# Designing a minibinder against a PsbP domain protein

The target was a PsbP C-terminal domain-containing protein from an Elusimicrobiota bacterium, and the sequence used may represent just one domain of it. The binding site spanned a face of beta strands carrying both hydrophobic and charged side chains, the neighboring loops, and a leucine-rich helix at the N-terminus.

Target sequence: MKLLAILLALAAPGAWAQDDFKGYVPPSERFSCEAPADWSAFEEEEPSGSAVHFLGPEDPSGAYRAGIDVHFVDSGRPGYVPAKTAIENLRRSEKLSQRQSTPVKRFAIGKGLARIFEVWEKRSVPGERSPSVAVALHHFVAVVESGEDYFVVRLSSAEEQYVDFRKVFVRFLKSFRAKG

The starting design, a 94-residue minibinder: MEELFQLVRKAAAKGKSDEEILLMVLYRLDQAGKLTSSQIKKVLVFVAEFLERMREAGVDWEEDAEEIRREFMRELKRYAKEQGIDPSKVTIPL

The predicted pose of the binder on its target:
Amino acid sequence: MKLLAILLALAAPGAWAQDDFKGYVPPSERFSCEAPADWSAFEEEEPSGSAVHFLGPEDPSGAYRAGIDVHFVDSGRPGYVPAKTAIENLRRSEKLSQRQSTPVKRFAIGKGLARIFEVWEKRSVPGERSPSVAVALHHFVAVVESGEDYFVVRLSSAEEQYVDFRKVFVRFLKSFRAKG
Amino acid sequence: MEELFQLVRKAAAKGKSDEEILLMVLYRLDQAGKLTSSQIKKVLVFVAEFLERMREAGVDWEEDAEEIRREFMRELKRYAKEQGIDPSKVTIPL
């Protein structure tokens, strides 16, 4: 696949596990951070504000692509919910996905604090010639308040890769700076 | 399929690069979880080639939107069937 090979070639070969990070500021300039140099990123508008998506690698089976999402929640938008409500919604148990979460803890980011927690859930993924299979997912969530606005920053990974990507995410969080 | 077209159209109309549009499509297809990795790659090839064709034809993504939509929907449905992909699964979340 010529064009797909071009897409894969444009992703920097992550030849080194040397923590090669680069600075990133989205077009909106709502935050700055450092992220793995070979992860691609884009920003989009959404009803609650905006989001930036950092796309990492697929797991070895190709069933799931690891990533970091940064959602900016603008208190001036219709349908705004406070950060506490967003955290409760994100932590809610769900039987169909077998979703479970940890209690909320605090984590230092710059001169402020974030509320952090982890979430497990299962996702059905299709098979081309077989029934759907469940993939165990593990998320690490940080909520960073900025006045009435807030960011929801989330790592999502297949369980088998989580330990490695958790390290990436902790470094990402330590570099995260809300602007304004 | 309609949601996918609207994602591509809006991004192209805003002048996003082909690379950024393909990243947006990749993210959304992954998020939807309806296609395998192999099938997603095939859809990405289609979108890349479609974007190139539209650029070569000099289309206006706002003024020509309905004509482009008809072409996109017809060609993607045909392509999906040729690749063994259920067209109803070529979808993204809102």
């Amino acid at each position: 696949m010529k064009l797909l090979a071009i897409l894969l070639a444009l992703a920097a070969p992550g030849a080194w596990a040397q923590d090669d990070f680069k600075g990133y500021v989205p077009p909106s300039e709502r935050f700055s951070c450092e992220a793995p140099a070979d992860w691609s990123a884009f920003e989009e508008e959404e009803p609650s504000g905006s989001a930036v998506h950092f796309l990492g690698p697929e797991d070895p089976s190709g069933a799931y692509r690891a990533g970091i999402d940064v959602h900016f929640v603008d208190s001036g938008r219709p349908g705004y919910v406070p950060a506490k409500t967003a955290i409760e919604n994100l932590r809610r148990s769900e039987k169909l996905s077998q979703r479970q979460s940890t209690p909320v803890k605090r984590f230092a980011i710059g001169k402020g604090l974030a509320r952090i927690f982890e979430v497990w859930e299962k996702r059905s993924v299709p098979g081309e010639r077989s029934p759907s299979v469940a993939v165990a997912l593990h998320h690490f969530v940080a909520v960073v308040e900025s006045g009435e606005d807030y960011f929801v920053v989330r790592l999502s990974s297949a369980e088998e890769q989580y330990v490695d990507f958790r390290k990436v995410f902790v470094r990402f969080l330590k570099s995260f700076r809300a602007k304004g | 399929m309609e949601e996918l077209f609207q994602l591509v159209r809006k991004a192209a109309a805003k002048g996003k690069s082909d690379e950024e549009i393909l990243l947006m499509v990749l993210y959304r297809l992954d998020q939807a979880g309806k296609l395998t990795s192999s099938q997603i790659k095939k859809v990405l090839v289609f979108v890349a080639e479609f974007l190139e064709r539209m650029r070569e034809a000099g289309v206006d993504w706002e003024e020509d939107a309905e004509e482009i939509r008809r072409e996109f929907m017809r060609e993607l449905k045909r392509y999906a069937k040729e690749q063994g992909i259920d067209p109803s699964k070529v979808t993204i979340p809102l």

The binder's second helix lay across the strands. Its E20, L23, M24 and Y27 gathered around target F42, while L26 and Y27 covered target L55, and Y27 hydrogen bonded to target H53. Binder R28 and D30 formed salt bridges with target E44 and R65, respectively. Further along, binder T36 and S37 hydrogen bonded to the target's loop residues E128 and E58, and binder A48 rested against target L3.

All structures and outcomes here were computed rather than measured, with each mutation's effect inferred from a predicted complex. Each new design was made from the best so far, called the working design, and compared with it.

1. The predicted effect of E20F+L22W was very unfavorable for binding. Binder E20 had lain against target F42, while L22 had no consistent partner. With both replaced by large aromatics, the binder could no longer be placed on the target with confidence. The added bulk may have crowded the interface or disturbed the binder's own packing, but neither mutation was tested alone. The starting sequence remained the working design.

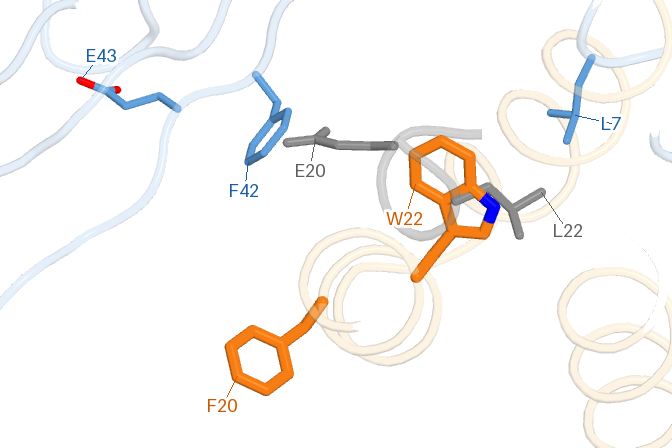
Binder L22W and E20F laid onto the earlier design's pose near target L7, F42 and E43, with old side chains in gray, new ones in orange and target residues in blue. Each close-up shows one of several predicted models, with close polar atoms joined by dashes; a bond that most other predictions lack is treated as absent in the text.

2. With D30E included, the binder was predicted to outbind the working design by a wide margin. Glutamate kept the salt bridge to target R65 and the backbone hydrogen bond to target R123, and it also packed against R65. Elsewhere, binder S38 gained a hydrogen bond to target E128, and binder L26 lost contact with R65. The extra methylene probably let the acid fit more snugly along the arginine, outweighing its new proximity to the negatively charged target E58. D30E was carried forward.

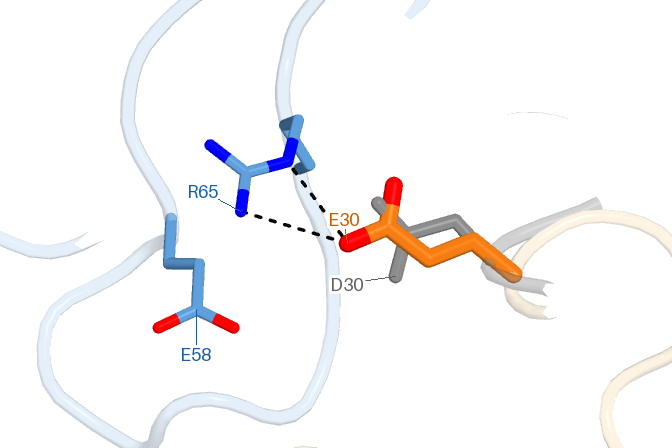
Binder D30E with target E58 and R65.

3. For L22F+L23A+L26S, the computed verdict was much worse binding. In the working design, binder L22 touched target I6, L23 met target L10, S40 and F42, and L26 met target L10 and L55. The mutant had no reliable placement and was dropped. Alanine and serine would strip away much of that hydrophobic surface, a plausible cause, although the larger phenylalanine may also have contributed.

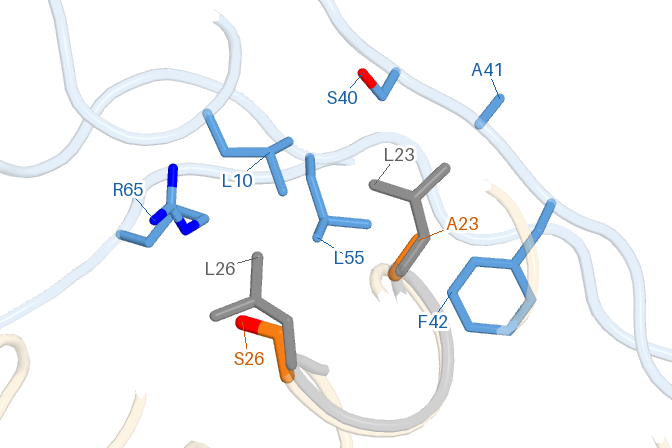
Binder L23A and L26S laid onto the earlier design's pose, with target L10, S40, F42, L55 and R65.

4. Carrying E20Q+L23T, the binder was expected to interact far more weakly than the working design. Both original side chains had bordered target F42, and without them the binding arrangement became uncertain. Threonine is shorter and more polar than leucine and less comfortable in a helix, while glutamine removes a charge. Either could have mattered, and neither was kept.

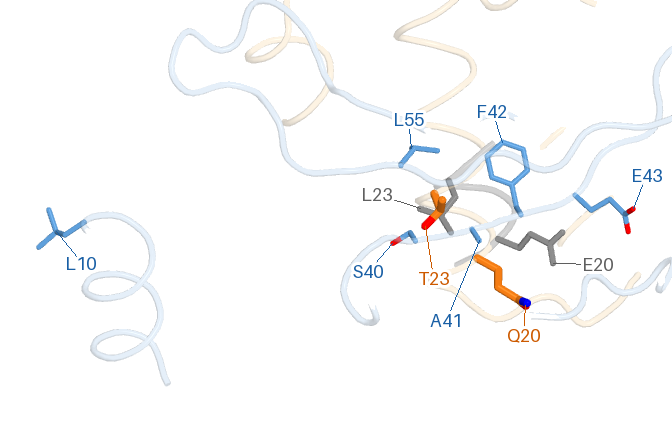
Binder L23T and E20Q with target L10, S40, F42, E43 and L55.

5. V45I came out about neutral for predicted binding. This valine in the binder's third helix only grazed target L7, and isoleucine did the same. An extra carbon at the edge of the interface apparently found little to engage, so the working design kept its valine.

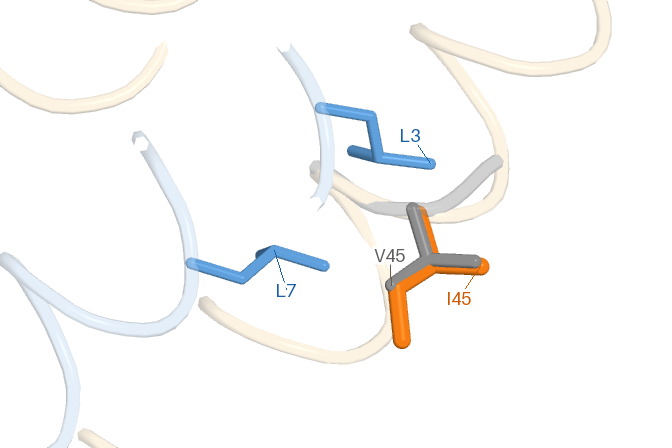
Binder V45I with target L3 and L7.

6. With E30D+S38D in place, the binder was predicted to fall far short of the working design. Binder D30 retained the salt bridge to target R65 but no longer packed against it. Binder D38 lost serine's hydrogen bonding to target E128, and nearby T36 lost its own bond to E128 and its contact with target P126. Undoing the earlier gain at position 30 probably hurt, and an acid facing E128 may have repelled that loop as well. Both mutations were discarded.

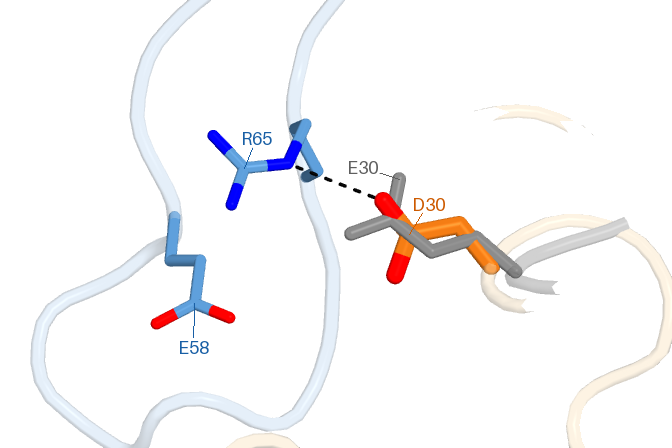
Binder E30D with target E58 and R65.

7. The verdict on L22M+R55N was a sharp decline in modelled binding. Binder L22 had rested on target I6, and binder R55 had sat near the similarly charged target K2. Removing that repulsion might have seemed helpful, yet no dependable complex emerged. The contacts did not explain so large a loss, and the working design stood.

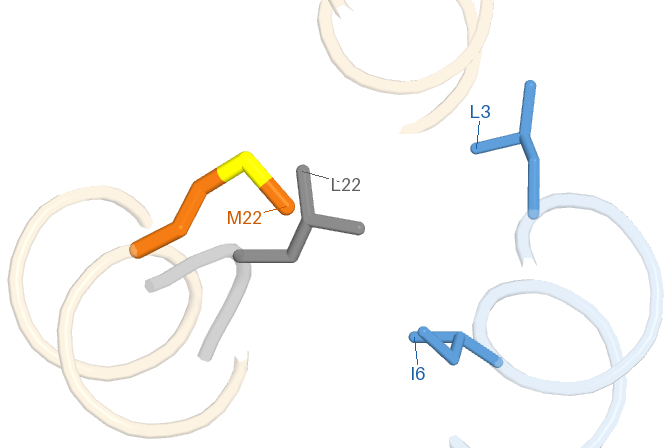
Binder L22M laid onto the earlier design's pose, with target L3 and I6.

8. Carrying K34R+S38T+E82K, the binder formed a stronger predicted interaction than the working design. Its contacts hardly changed: R34 brushed target P126 as lysine had, T38 preserved the backbone and side-chain hydrogen bonding to target E128, and position 82 still had no steady partner. Threonine might hold its hydroxyl more firmly in place than serine, but the gain could not be assigned to any single mutation. All three entered the working design.

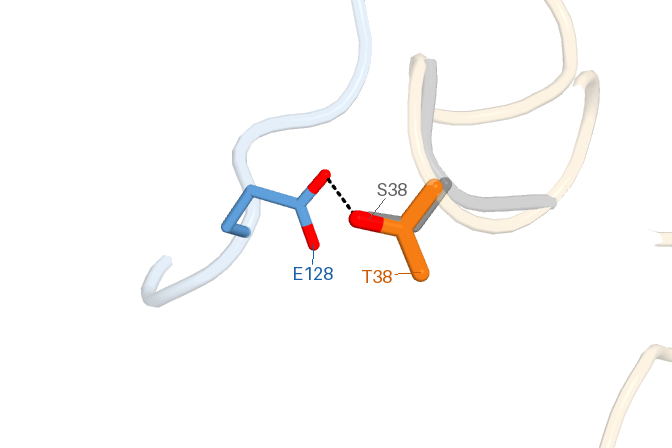
Binder S38T with target E128.

9. The computed effect of S37V was unfavorable for binding. At the start of the binder's third helix, serine had hydrogen bonded to target E58, whereas valine leaned on target G62. Binder D18 also lost contact with target L3, and binder E30 was no longer close to E58. Easing that like-charge pairing and adding a nonpolar contact apparently did not make up for the missing hydroxyl. S37 stayed.

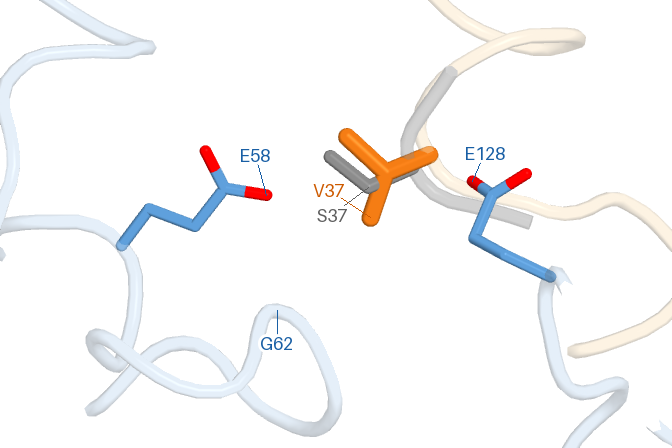
Binder S37V with target E58, G62 and E128.

10. With L26W+E30Y included, the binder was expected to underperform the working design badly. W26 touched target L55 and R65 but left L10. Y30 gave up the links to target R65 and R123, instead hydrogen bonding to the backbone of target A63 and lying against Y64, V125 and P126. The whole binder shifted, so that its T36 and S37 gained contacts along the target loop while its D18, E19 and L23 lost theirs with the N-terminal helix. The new contacts seemed a poor exchange for the salt bridge and the original seating, and the pair was rejected.

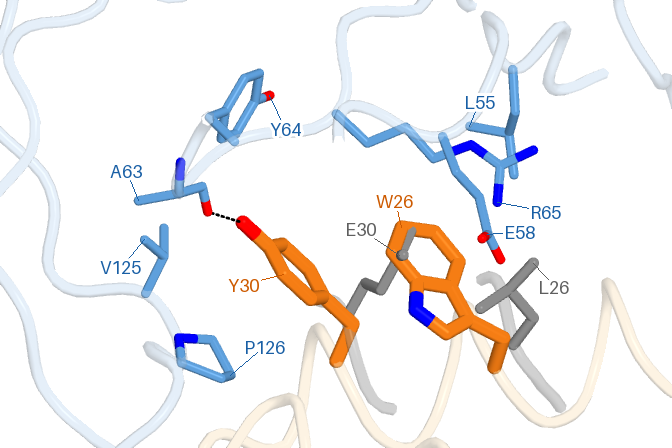
Binder E30Y and L26W with target L55, A63, Y64, R65, V125 and P126.

11. For E19G+L22V+E30Y, the predicted verdict was greatly worsened binding. Binder E19 had touched target I6, L22 had touched target L3 and L7, and E30 had paired with target R65. The mutant's position on the target was unresolved. Tyrosine cannot replace the salt bridge, and glycine and valine both tend to weaken helices, so several costs may have combined. The working design was unchanged.

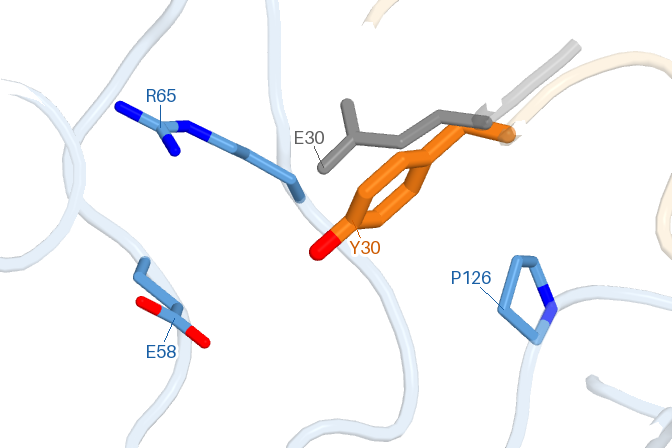
Binder E30Y with target E58, R65 and P126.

12. Bearing M54K+P93N, the binder was modelled to hold the target more strongly than the working design did. Position 54 lay in the binder's third helix and position 93 in its C-terminal loop, and neither made lasting contact with the target before or after. An indirect effect on the binder's fold was possible, but the contacts offered no explanation. Both mutations were carried forward.

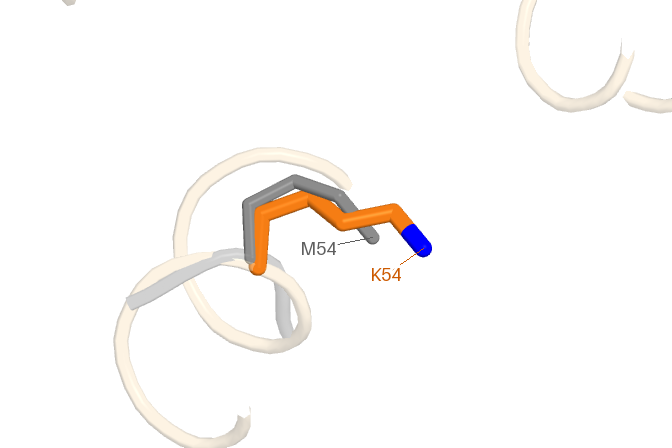
Binder M54K, with no target residue close enough to be drawn.

13. Y27T+E30D+A48W was strongly unfavorable for predicted binding. Binder Y27 had spanned target F42, H53 and L55 and hydrogen bonded to H53, a reach threonine could hardly match. E30D shortened the partner of target R65, and A48W put a bulky ring where a methyl group had met target L3. Any of these could help explain why the complex could not be modelled confidently, and none was kept.

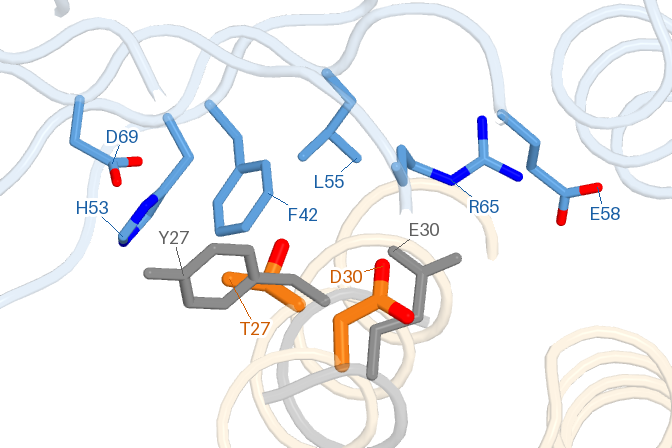
Binder Y27T and E30D with target F42, H53, L55, E58, R65 and D69.

14. With E30Q+T38S present, the binder was predicted to trail the working design. Q30 still lay against target R65 and kept the backbone bond to target R123, but a hydrogen bond replaced the salt bridge. Binder S38 bonded to target E128 just as threonine had. This suggested that attraction to R65 was worth more than relief from the repulsion of target E58, although losing threonine could also have contributed. The working design retained E30 and T38.

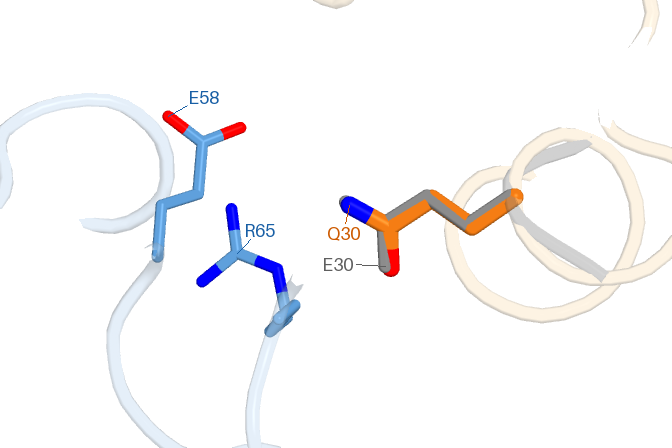
Binder E30Q with target E58 and R65.

15. The computed verdict on E20D+T38I+L44M was worse binding. The shorter binder D20 no longer reached target F42. I38 touched target E128 but lost the hydrogen bonding, and position 44 merely traded a glancing contact with target L10 for one with L3. The losses at positions 20 and 38 looked the likelier causes, and the design was set aside.

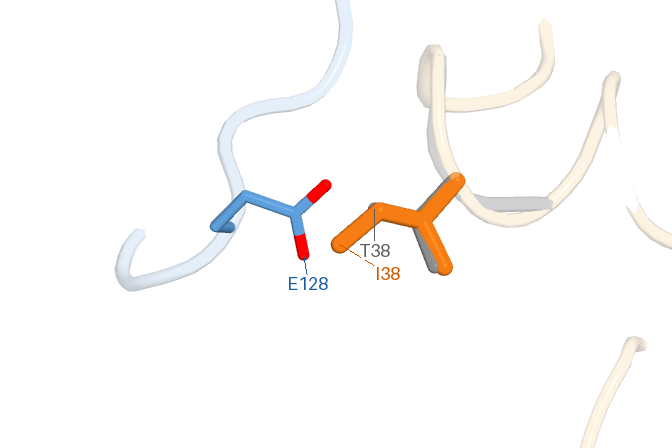
Binder T38I with target E128.

16. Carrying E19D, the binder formed a predicted interaction that roughly matched the working design's. Binder E19 had no stable contact at this stage, whereas D19 met target I6, and binder L23 picked up target A41. These additions brought no clear benefit, so the mutation was not adopted.

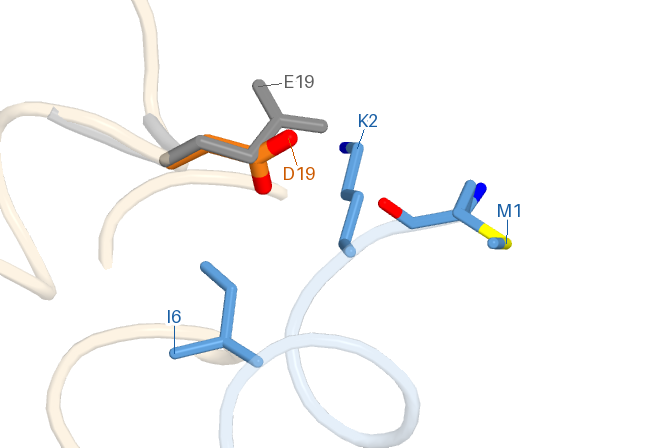
Binder E19D with target M1, K2 and I6.

The best overall was design 12, which carried D30E+K34R+S38T+M54K+E82K+P93N. It was predicted to bind far better than the starting design, and its interface was modelled with confidence.

Final sequence: MEELFQLVRKAAAKGKSDEEILLMVLYRLEQAGRLTSTQIKKVLVFVAEFLERKREAGVDWEEDAEEIRREFMRELKRYAKKQGIDPSKVTINL

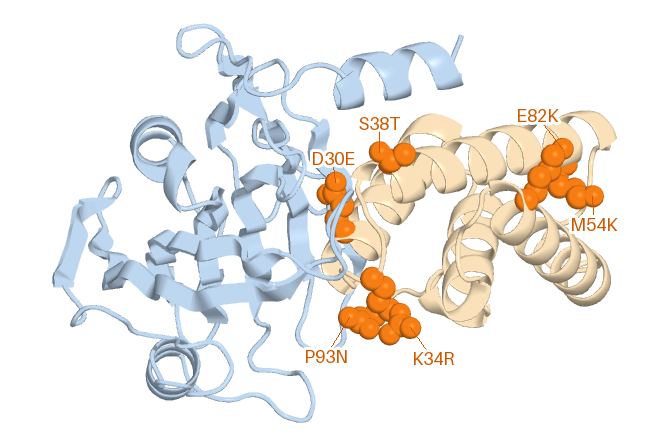
The whole final complex, with the target in pale blue, the binder in pale orange and side chains that differ from the start as orange spheres.

Against this target, the predictions favored a helix with a hydrophobic face laid across the strands. Binder L23, M24, L26 and Y27 covered the patch around target S40, F42, H53 and L55, with E20 at its rim, R28 paired with target E44, and L22 against the target's N-terminal helix. Every design that altered position 20, 22, 23, 26 or 27 fared worse, though always with several mutations at once.

The clearest preference was for glutamate at binder position 30, long enough to pack against target R65 while forming a salt bridge with it. Facing target E58 and E128, the predictions favored small hydroxyl side chains, as in binder T36, S37 and T38. The changes to avoid were shrinking or greatly enlarging the hydrophobic face, shortening or neutralizing E30, and replacing the hydroxyls at 37 and 38 with nonpolar groups or, at 38, an acid.